# Sequence changes in a minibinder against a rubrerythrin subfamily protein

The target was a rubrerythrin subfamily protein from Prevotellaceae.

Target sequence: MEKKLYGLTKGTELEKMITAAANAEANGTKQYYALARMAREQQLPEEVSNTLEQMADQESNHAGFYAMLNGTYPEDIYGIMEKAAKGEYAAEKVLAPLAEALRALGSEEGAKQVEEFIRQEIHHGELLEQLIKKYRK

Starting binder sequence: GLRELLERYLADPDSEETADAIAEYMENSGSPAESFFAGILKVLMKHGTKAHVYRHLRDLYDMVVNGDMEGLELFFSGR

This is the structural model for those sequences.
């Protein structure tokens, strides 16, 4: 039977290399999503932004794989999700001031985008709690 | 500390010196949440109105008194 993937590289000669790969992929995710938004604002062809978003999706998946290989997160997934849900529910108190600051800088569009993120983060917290309630023993 | 500075500001909301001191305190605290709120405060002081600064700092004071700041750090923990 093949070895499981979780933690396979942790404690090996590969550990530092896999950490660097995960971080590089996470940075690439951020970069390509930002470039896609910039491309839309510059009114470049939609294929440019769509391609960059597809690349960012793939790099985010790559980052998760490397983090799993290195055992970066504990195997108690429901414990991590419980902590994550608390952070998700904090989103309004953290981000509403950011939306106000963006309005003060003159960007209603930016403020509305952050307000949409607040709703998404709260919904993420609800989804996490629902999964915990449904499946955690 | 931060609570005392916020109380001083709320007692004298025209004090730009007190608002500046709050921003510096939070920026130097080592807390990601406090650093974030310091940046917001600096933007509102430069580009917003005095009313926006007052509301921001009143809301921040309420979070400090209620013990909410520790919970807010989870937002910044790489979650």

All structures were predictions, and every outcome was computed from their interfaces rather than measured.

## Step 1: L72->I and L74->T

In binder helix 5, L72 lay against target A90, K93 and V94, and L74 against target K86. Changing them to isoleucine and threonine left predicted affinity about the same. I72 kept target K93 and V94, while T74 only grazed the surface, suggesting that the lost packing mattered little. The starting design remained the parent sequence.

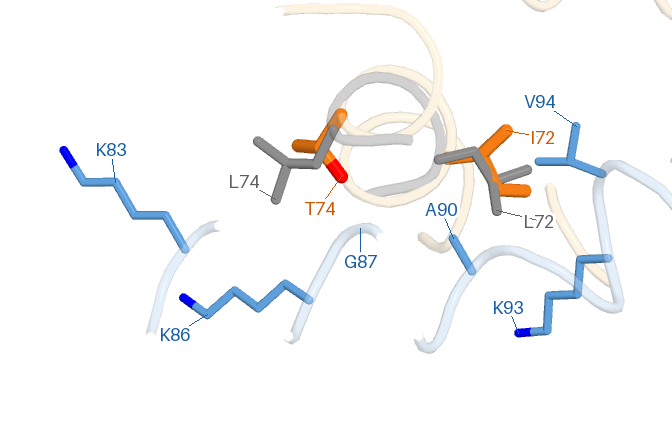
L72->I and L74->T are shown with old side chains in gray, new ones in orange, and target K83, K86, G87, A90, K93 and V94 in blue. The close-ups each come from a single predicted structure, whose polar contacts are dashed; the text goes by what most predictions agree on, which may be fewer bonds.

## Step 2: F36->Y and L72->V

F36, in binder helix 3, touched target V94 and L98; it gained a hydroxyl while L72 was shortened. The pair was computed to be favorable and was carried forward. Both new residues packed against target V94, and Y36 also hydrogen-bonded to its backbone. That bond may explain the gain, although neither change was tested alone.

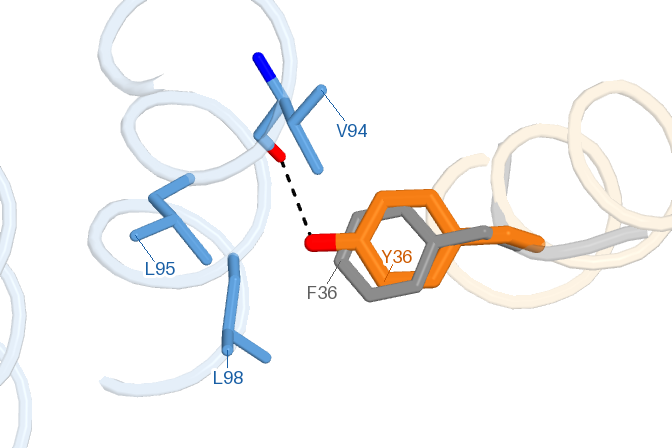
F36->Y is shown beside target V94, L95 and L98.

## Step 3: V43->Y and H47->V

Farther along helix 3, V43 met target A101 and L105, and H47 met target A104 and L105. The variant was far inferior by the score. Y43 hydrogen-bonded to the backbone of target L105, but V47 made no lasting contact, and binder H56 lost target P97. The bulky tyrosine, the shorter valine or both probably disturbed the fit.

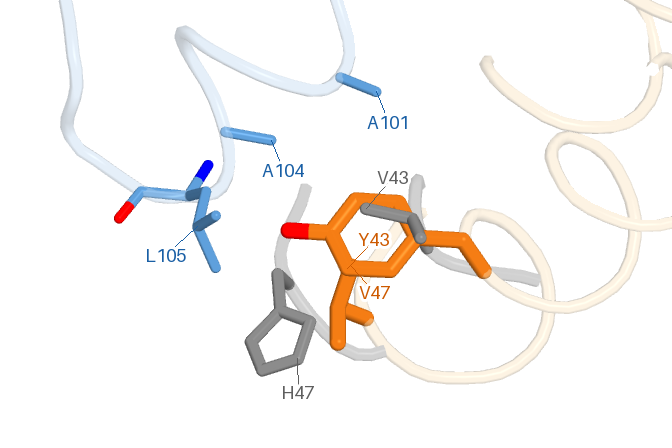
V43->Y and H47->V appear with target A101, A104 and L105.

## Step 4: P32->E and A33->V

Neither P32 nor A33, both in binder helix 3, touched the target consistently. Their replacement was expected to enhance affinity, and both changes entered the parent sequence. E32 and V33 also lacked stable partners on the target, so contacts did not explain the gain.

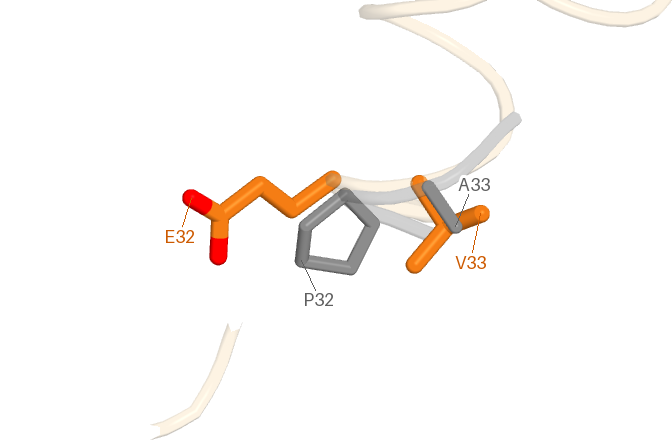
P32->E and A33->V are shown with no target residue near enough to draw.

## Step 5: Y36->F and V43->I

This step removed the Y36 hydroxyl that bonded to target V94 and enlarged V43 beside target A101 and L105. It was computed to be strongly unfavorable. F36 and I43 kept the same packing partners, but the hydrogen bond vanished, as did a salt bridge from binder R79 to target E88. These polar losses were a plausible cause, though crowding by isoleucine could have contributed.

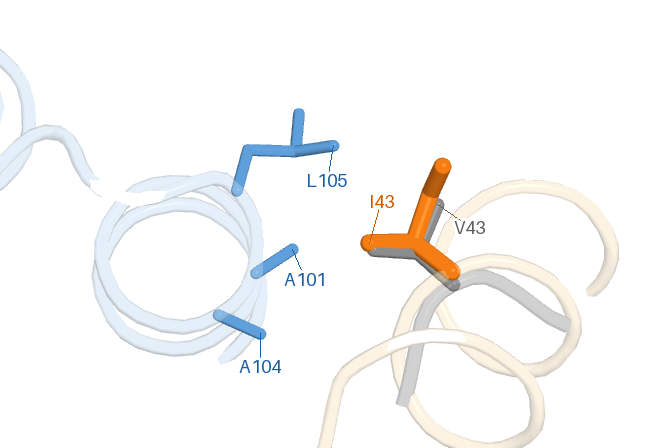
V43->I is shown with target A101, A104 and L105.

## Step 6: I40->M, D68->N and F75->H

I40, in helix 3, covered target P97 and L98. In helix 5, D68 formed a salt bridge with target K93, and F75 rested on target G87, A91, V94 and L95. Together the changes were expected to reduce affinity greatly.

M40 kept its partners, but neutral N68 lost the salt bridge. H75 gave up target A91 and L95 while hydrogen-bonding to target E121. One new bond apparently could not repay the lost charge pairing and nonpolar packing.

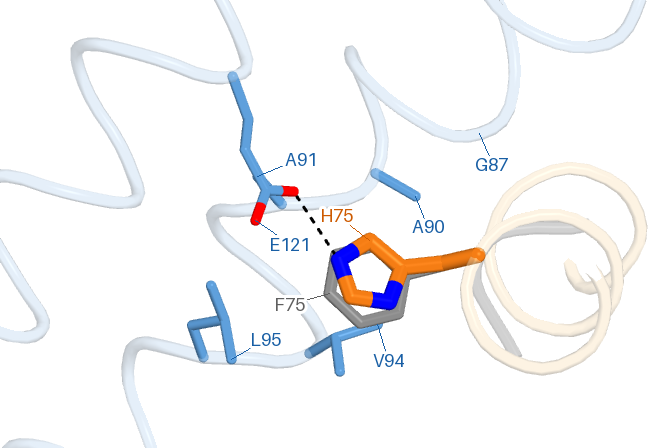
F75->H appears among target G87, A90, A91, V94, L95 and E121.

## Step 7: Y36->F, V43->A and M63->L

Binder Y36 bonded to target V94, V43 contacted target A101 and L105, and M63, in helix 4, leaned on target K93. By the score, the triple variant was far inferior to the parent sequence. It could not be placed reliably on the target, so its contacts were unknown. Trimming three interface residues at once may have removed too much support.

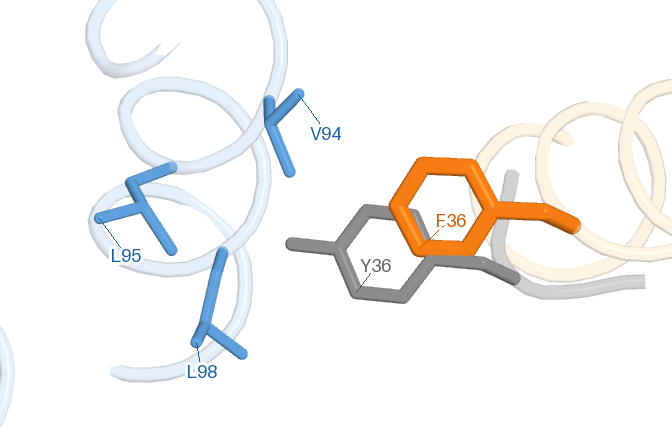
Y36->F is shown near target V94, L95 and L98, with the variant laid onto the earlier design's pose.

## Step 8: Y36->F and F75->Y

Here Y36 lost the hydroxyl directed at target V94, and F75 gained one near target G87, A91, V94 and L95. The exchange was computed to be unfavorable. Both rings retained their packing partners, which left the missing backbone hydrogen bond as the likeliest explanation.

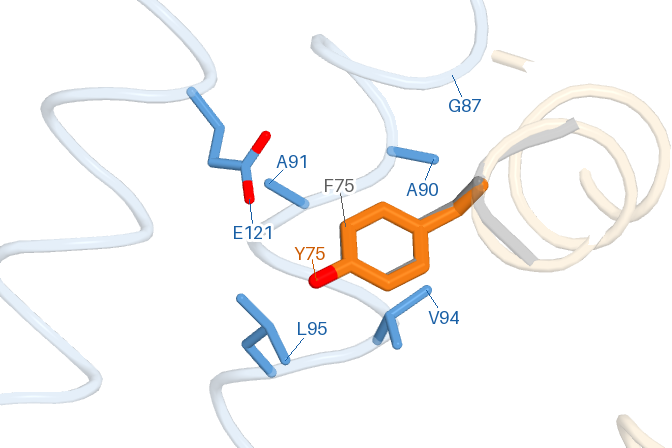
F75->Y is shown with target G87, A90, A91, V94, L95 and E121.

## Step 9: H47->I, G71->I and F75->L

H47 sat against target A104 and L105. In helix 5, G71 skimmed target K86, G87 and A90, close to the patch under binder F75. A large reduction in affinity was expected from changing all three. No dependable arrangement of the complex emerged; added bulk at binder position 71 and the loss of two rings were possible causes.

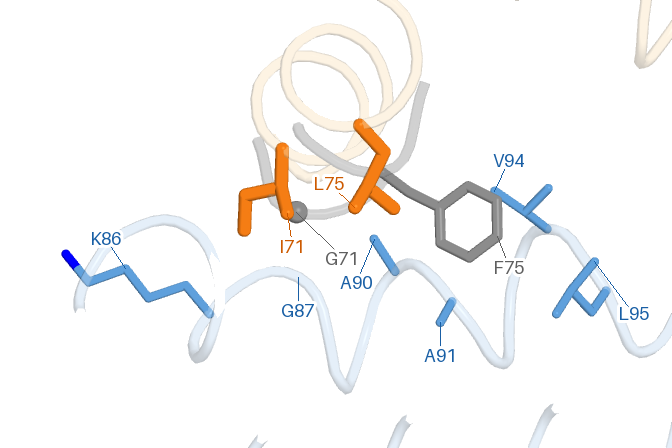
F75->L and G71->I appear with target K86, G87, A90, A91, V94 and L95.

## Step 10: L44->R and G71->Q

L44, in helix 3, lightly touched target E100, A101 and A104, much as G71 did target K86, G87 and A90. Long polar replacements proved far inferior by the score. R44 formed no salt bridge with target E100. Q71 hydrogen-bonded to the backbone of target K86 and packed against target A90, but binder H56 lost target P97. Accommodating the longer side chains may have shifted the binder.

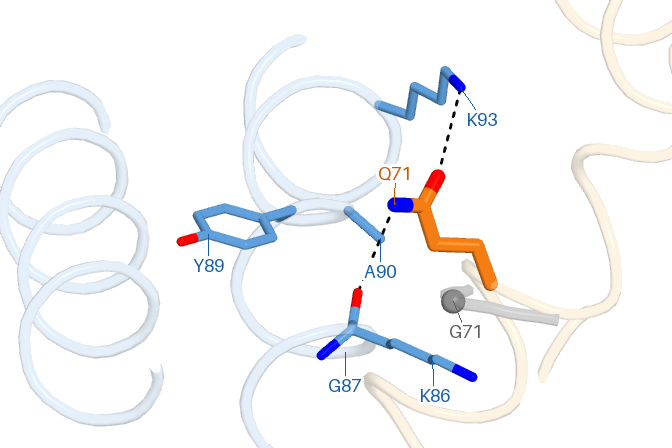
G71->Q is shown beside target K86, G87, Y89, A90 and K93.

## Step 11: R3->E and D68->E

R3, in binder helix 1, had no regular target partner, whereas D68 paired with target K93. Glutamate at both positions was computed to be favorable, and the variant became the parent sequence. E68 kept the salt bridge, and E3 stayed out of contact. Longer reach or a more negative binder might have helped, but the contacts did not distinguish these ideas.

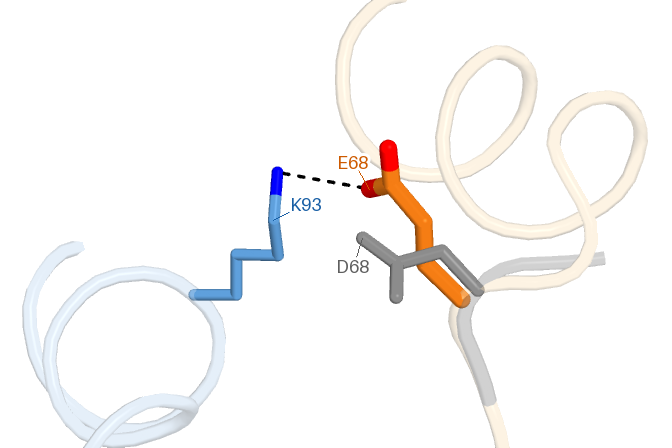
D68->E is shown with target K93.

## Step 12: M26->L and G71->A

M26, in binder helix 2, made no persistent target contact, and G71 brushed target K86, G87 and A90. Expected affinity was essentially unchanged, and neither change was kept. L26 and A71 behaved like their predecessors, while binder F75 gained contact with target E121. A methyl group therefore seemed tolerable at binder position 71.

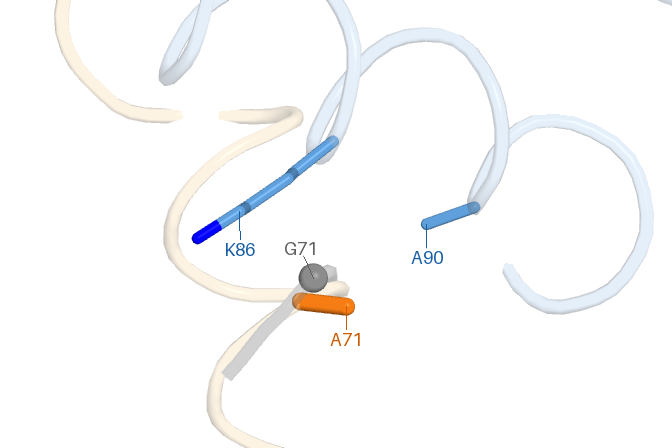
G71->A appears beside target K86 and A90.

## Step 13: Y36->L, H56->V and F75->L

Three binder rings were replaced: Y36 at target V94, H56 of helix 4 at target P97, and F75 at target G87, A91, V94 and L95. The result was computed to be highly unfavorable. V56 still met the proline, but L36 disengaged and L75 kept only target A91 and V94. Despite new contacts from binder F37 and L44, the leucines probably covered too little surface.

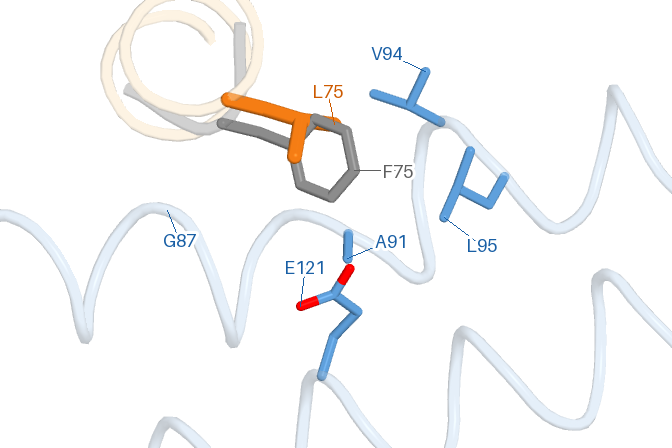
F75->L is shown with target G87, A91, V94, L95 and E121.

## Step 14: H52->K, H56->L and G71->A

In helix 4, H52 scarcely reached target E100 and H56 rested on target P97; G71 lay near target K86, G87 and A90. This combination was superior by the score, and all three changes were carried forward.

K52 formed a salt bridge with target E100. L56 offered a nonpolar surface to target P97, which binder F37 now touched too, while A71 made only glancing contacts. Since G71->A had brought no evident gain in step 12, the helix 4 changes were the likelier contributors.

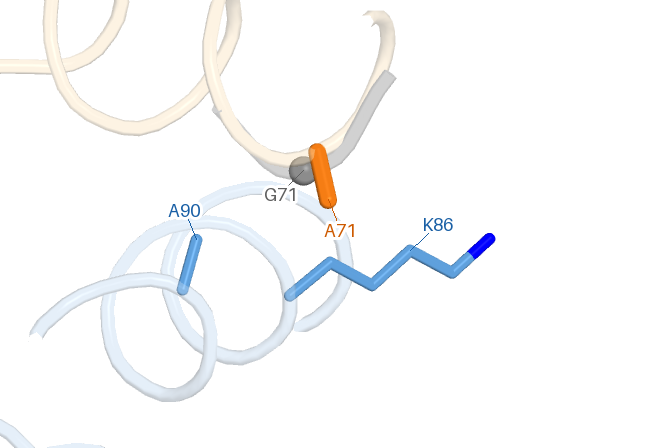
G71->A is shown next to target K86 and A90.

## Step 15: F37->Y, I40->E and E68->S

F37 and I40 of helix 3 shared target P97, I40 also met target L98, and E68 paired with target K93. Replacing them was expected to reduce affinity sharply. The binder's position became uncertain. A charge on a nonpolar patch and removal of the lysine's acidic partner were both plausible liabilities.

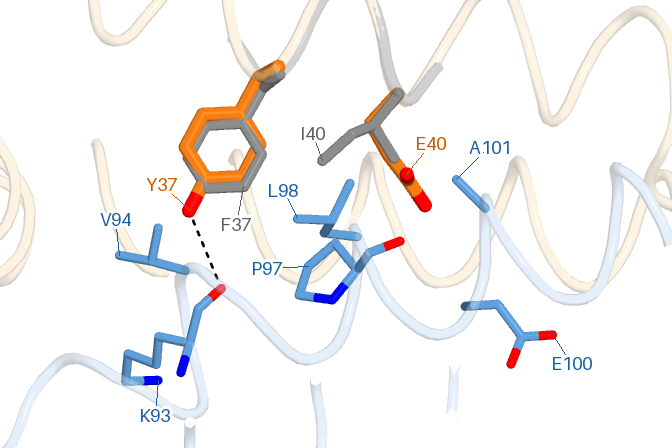
I40->E and F37->Y appear with target K93, V94, P97, L98, E100 and A101.

## Step 16: Y36->F and V72->A

Binder Y36 and V72 both contacted target V94. With smaller residues at both positions, the design was inferior by the score. F36 touched target V94 and L98 but lacked the hydrogen bond, and A72 hardly reached the surface. A looser hold around target V94 was the probable cost.

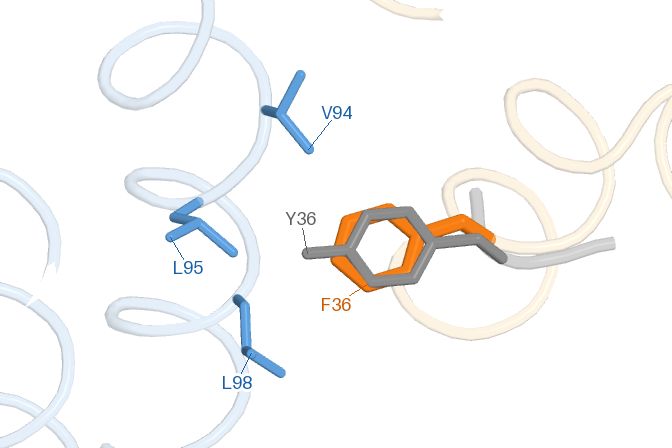
Y36->F is shown with target V94, L95 and L98.

## Step 17: K52->R and F75->Y

K52 paired with target E100, and F75 by now spanned target G87, A90, A91, V94, L95 and E121. The changes were computed to be roughly neutral, so the parent sequence stood. R52 preserved the salt bridge, and Y75 kept all but target A90 and E121. Conserving the charge and the ring apparently sufficed, which further implicated Y36->F in step 8.

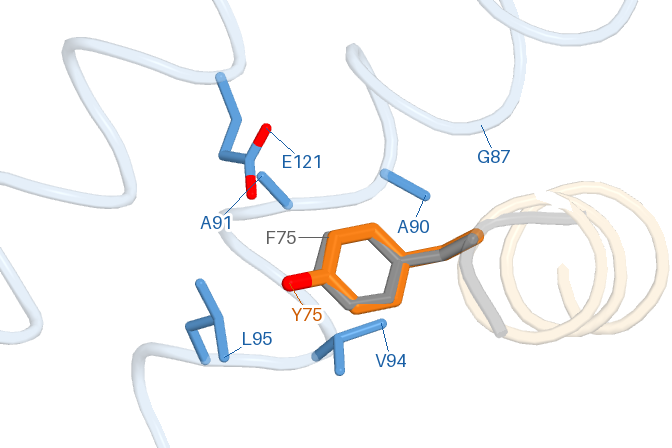
F75->Y appears among target G87, A90, A91, V94, L95 and E121.

## Step 18: Y36->R, H47->Y and F75->W

Y36 bonded to target V94, H47 met target A104 and L105, and F75 occupied the patch around target A91. Their joint replacement was far inferior by the score. Y47 kept its partners and W75 added a hydrogen bond to target E121, but R36 had no stable contact, and binder F37 moved from target P97 to V94. Losing Y36 or fitting in larger rings may have been responsible.

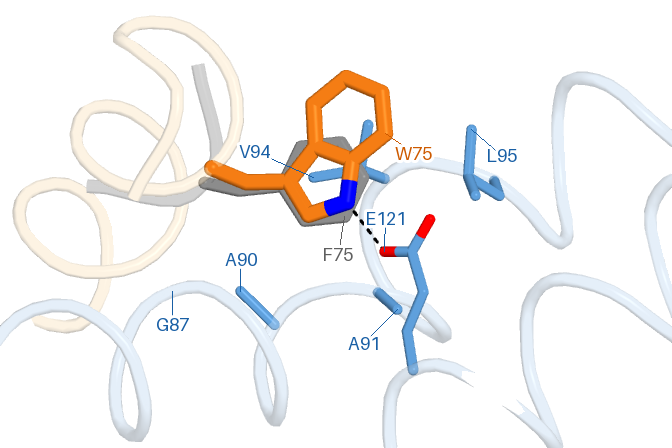
F75->W is shown with target G87, A90, A91, V94, L95 and E121.

## Step 19: V43->Y and M63->Y

Tyrosines replaced V43, beside target A101 and L105, and M63, beside target K93. Affinity was expected to fall substantially. Both kept those partners, and Y43 added target A104, but binder H47 lost target A104 and L105, and binder F37 lost target P97. Taken with step 3, this suggested that a large ring at binder position 43 displaced useful contacts.

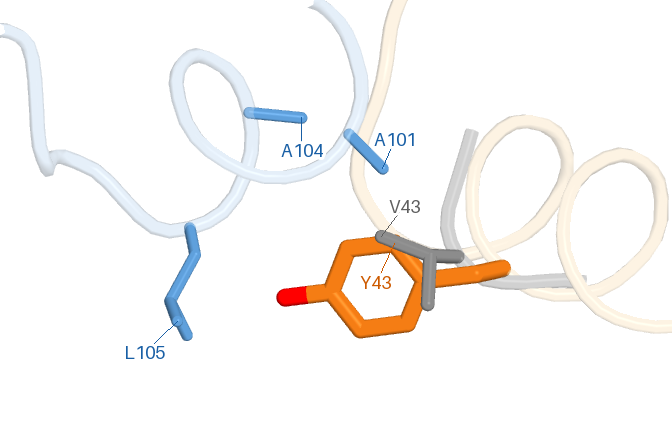
V43->Y appears with target A101, A104 and L105.

## The final design and what the predictions favored

The best design was the parent sequence established in step 14. It carried R3->E, P32->E, A33->V, F36->Y, H52->K, H56->L, D68->E, G71->A and L72->V. It was far superior to the start by the score, and its interface was predicted with confidence.

Final binder sequence: GLEELLERYLADPDSEETADAIAEYMENSGSEVESYFAGILKVLMKHGTKAKVYRLLRDLYDMVVNGEMEAVELFFSGR

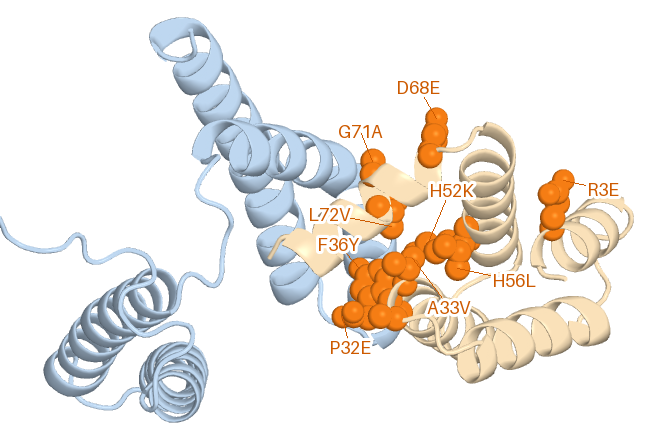
The final complex is shown with the target in pale blue, the binder in pale orange, and side chains that differ from the start as orange spheres.

The predictions favored nonpolar coverage of the target's helical surface from G87 to L105. Binder Y36, V72, F75 and F76 gathered around target V94, with tyrosine at position 36 adding a backbone hydrogen bond. Position 75 suited phenylalanine and appeared to tolerate tyrosine. Binder F37, I40 and L56 covered target P97, while compact V43 and the H47 ring extended the interface to target A101, A104 and L105.

Around this core, the favored design supplied complementary charges: lysine at binder position 52 for target E100 (arginine also appeared to serve), glutamate at 68 for target K93, and R79 for target E88 and E121. Binder M63 and L74 lay against target K93 and K86, respectively.

The predictions disfavored binders that replaced Y36, put leucine, histidine or tryptophan at 75, departed from valine at 43, went beyond alanine in size at 71, charged position 40 or neutralized 68. Each of these changes came with others, so its individual cost remained an inference.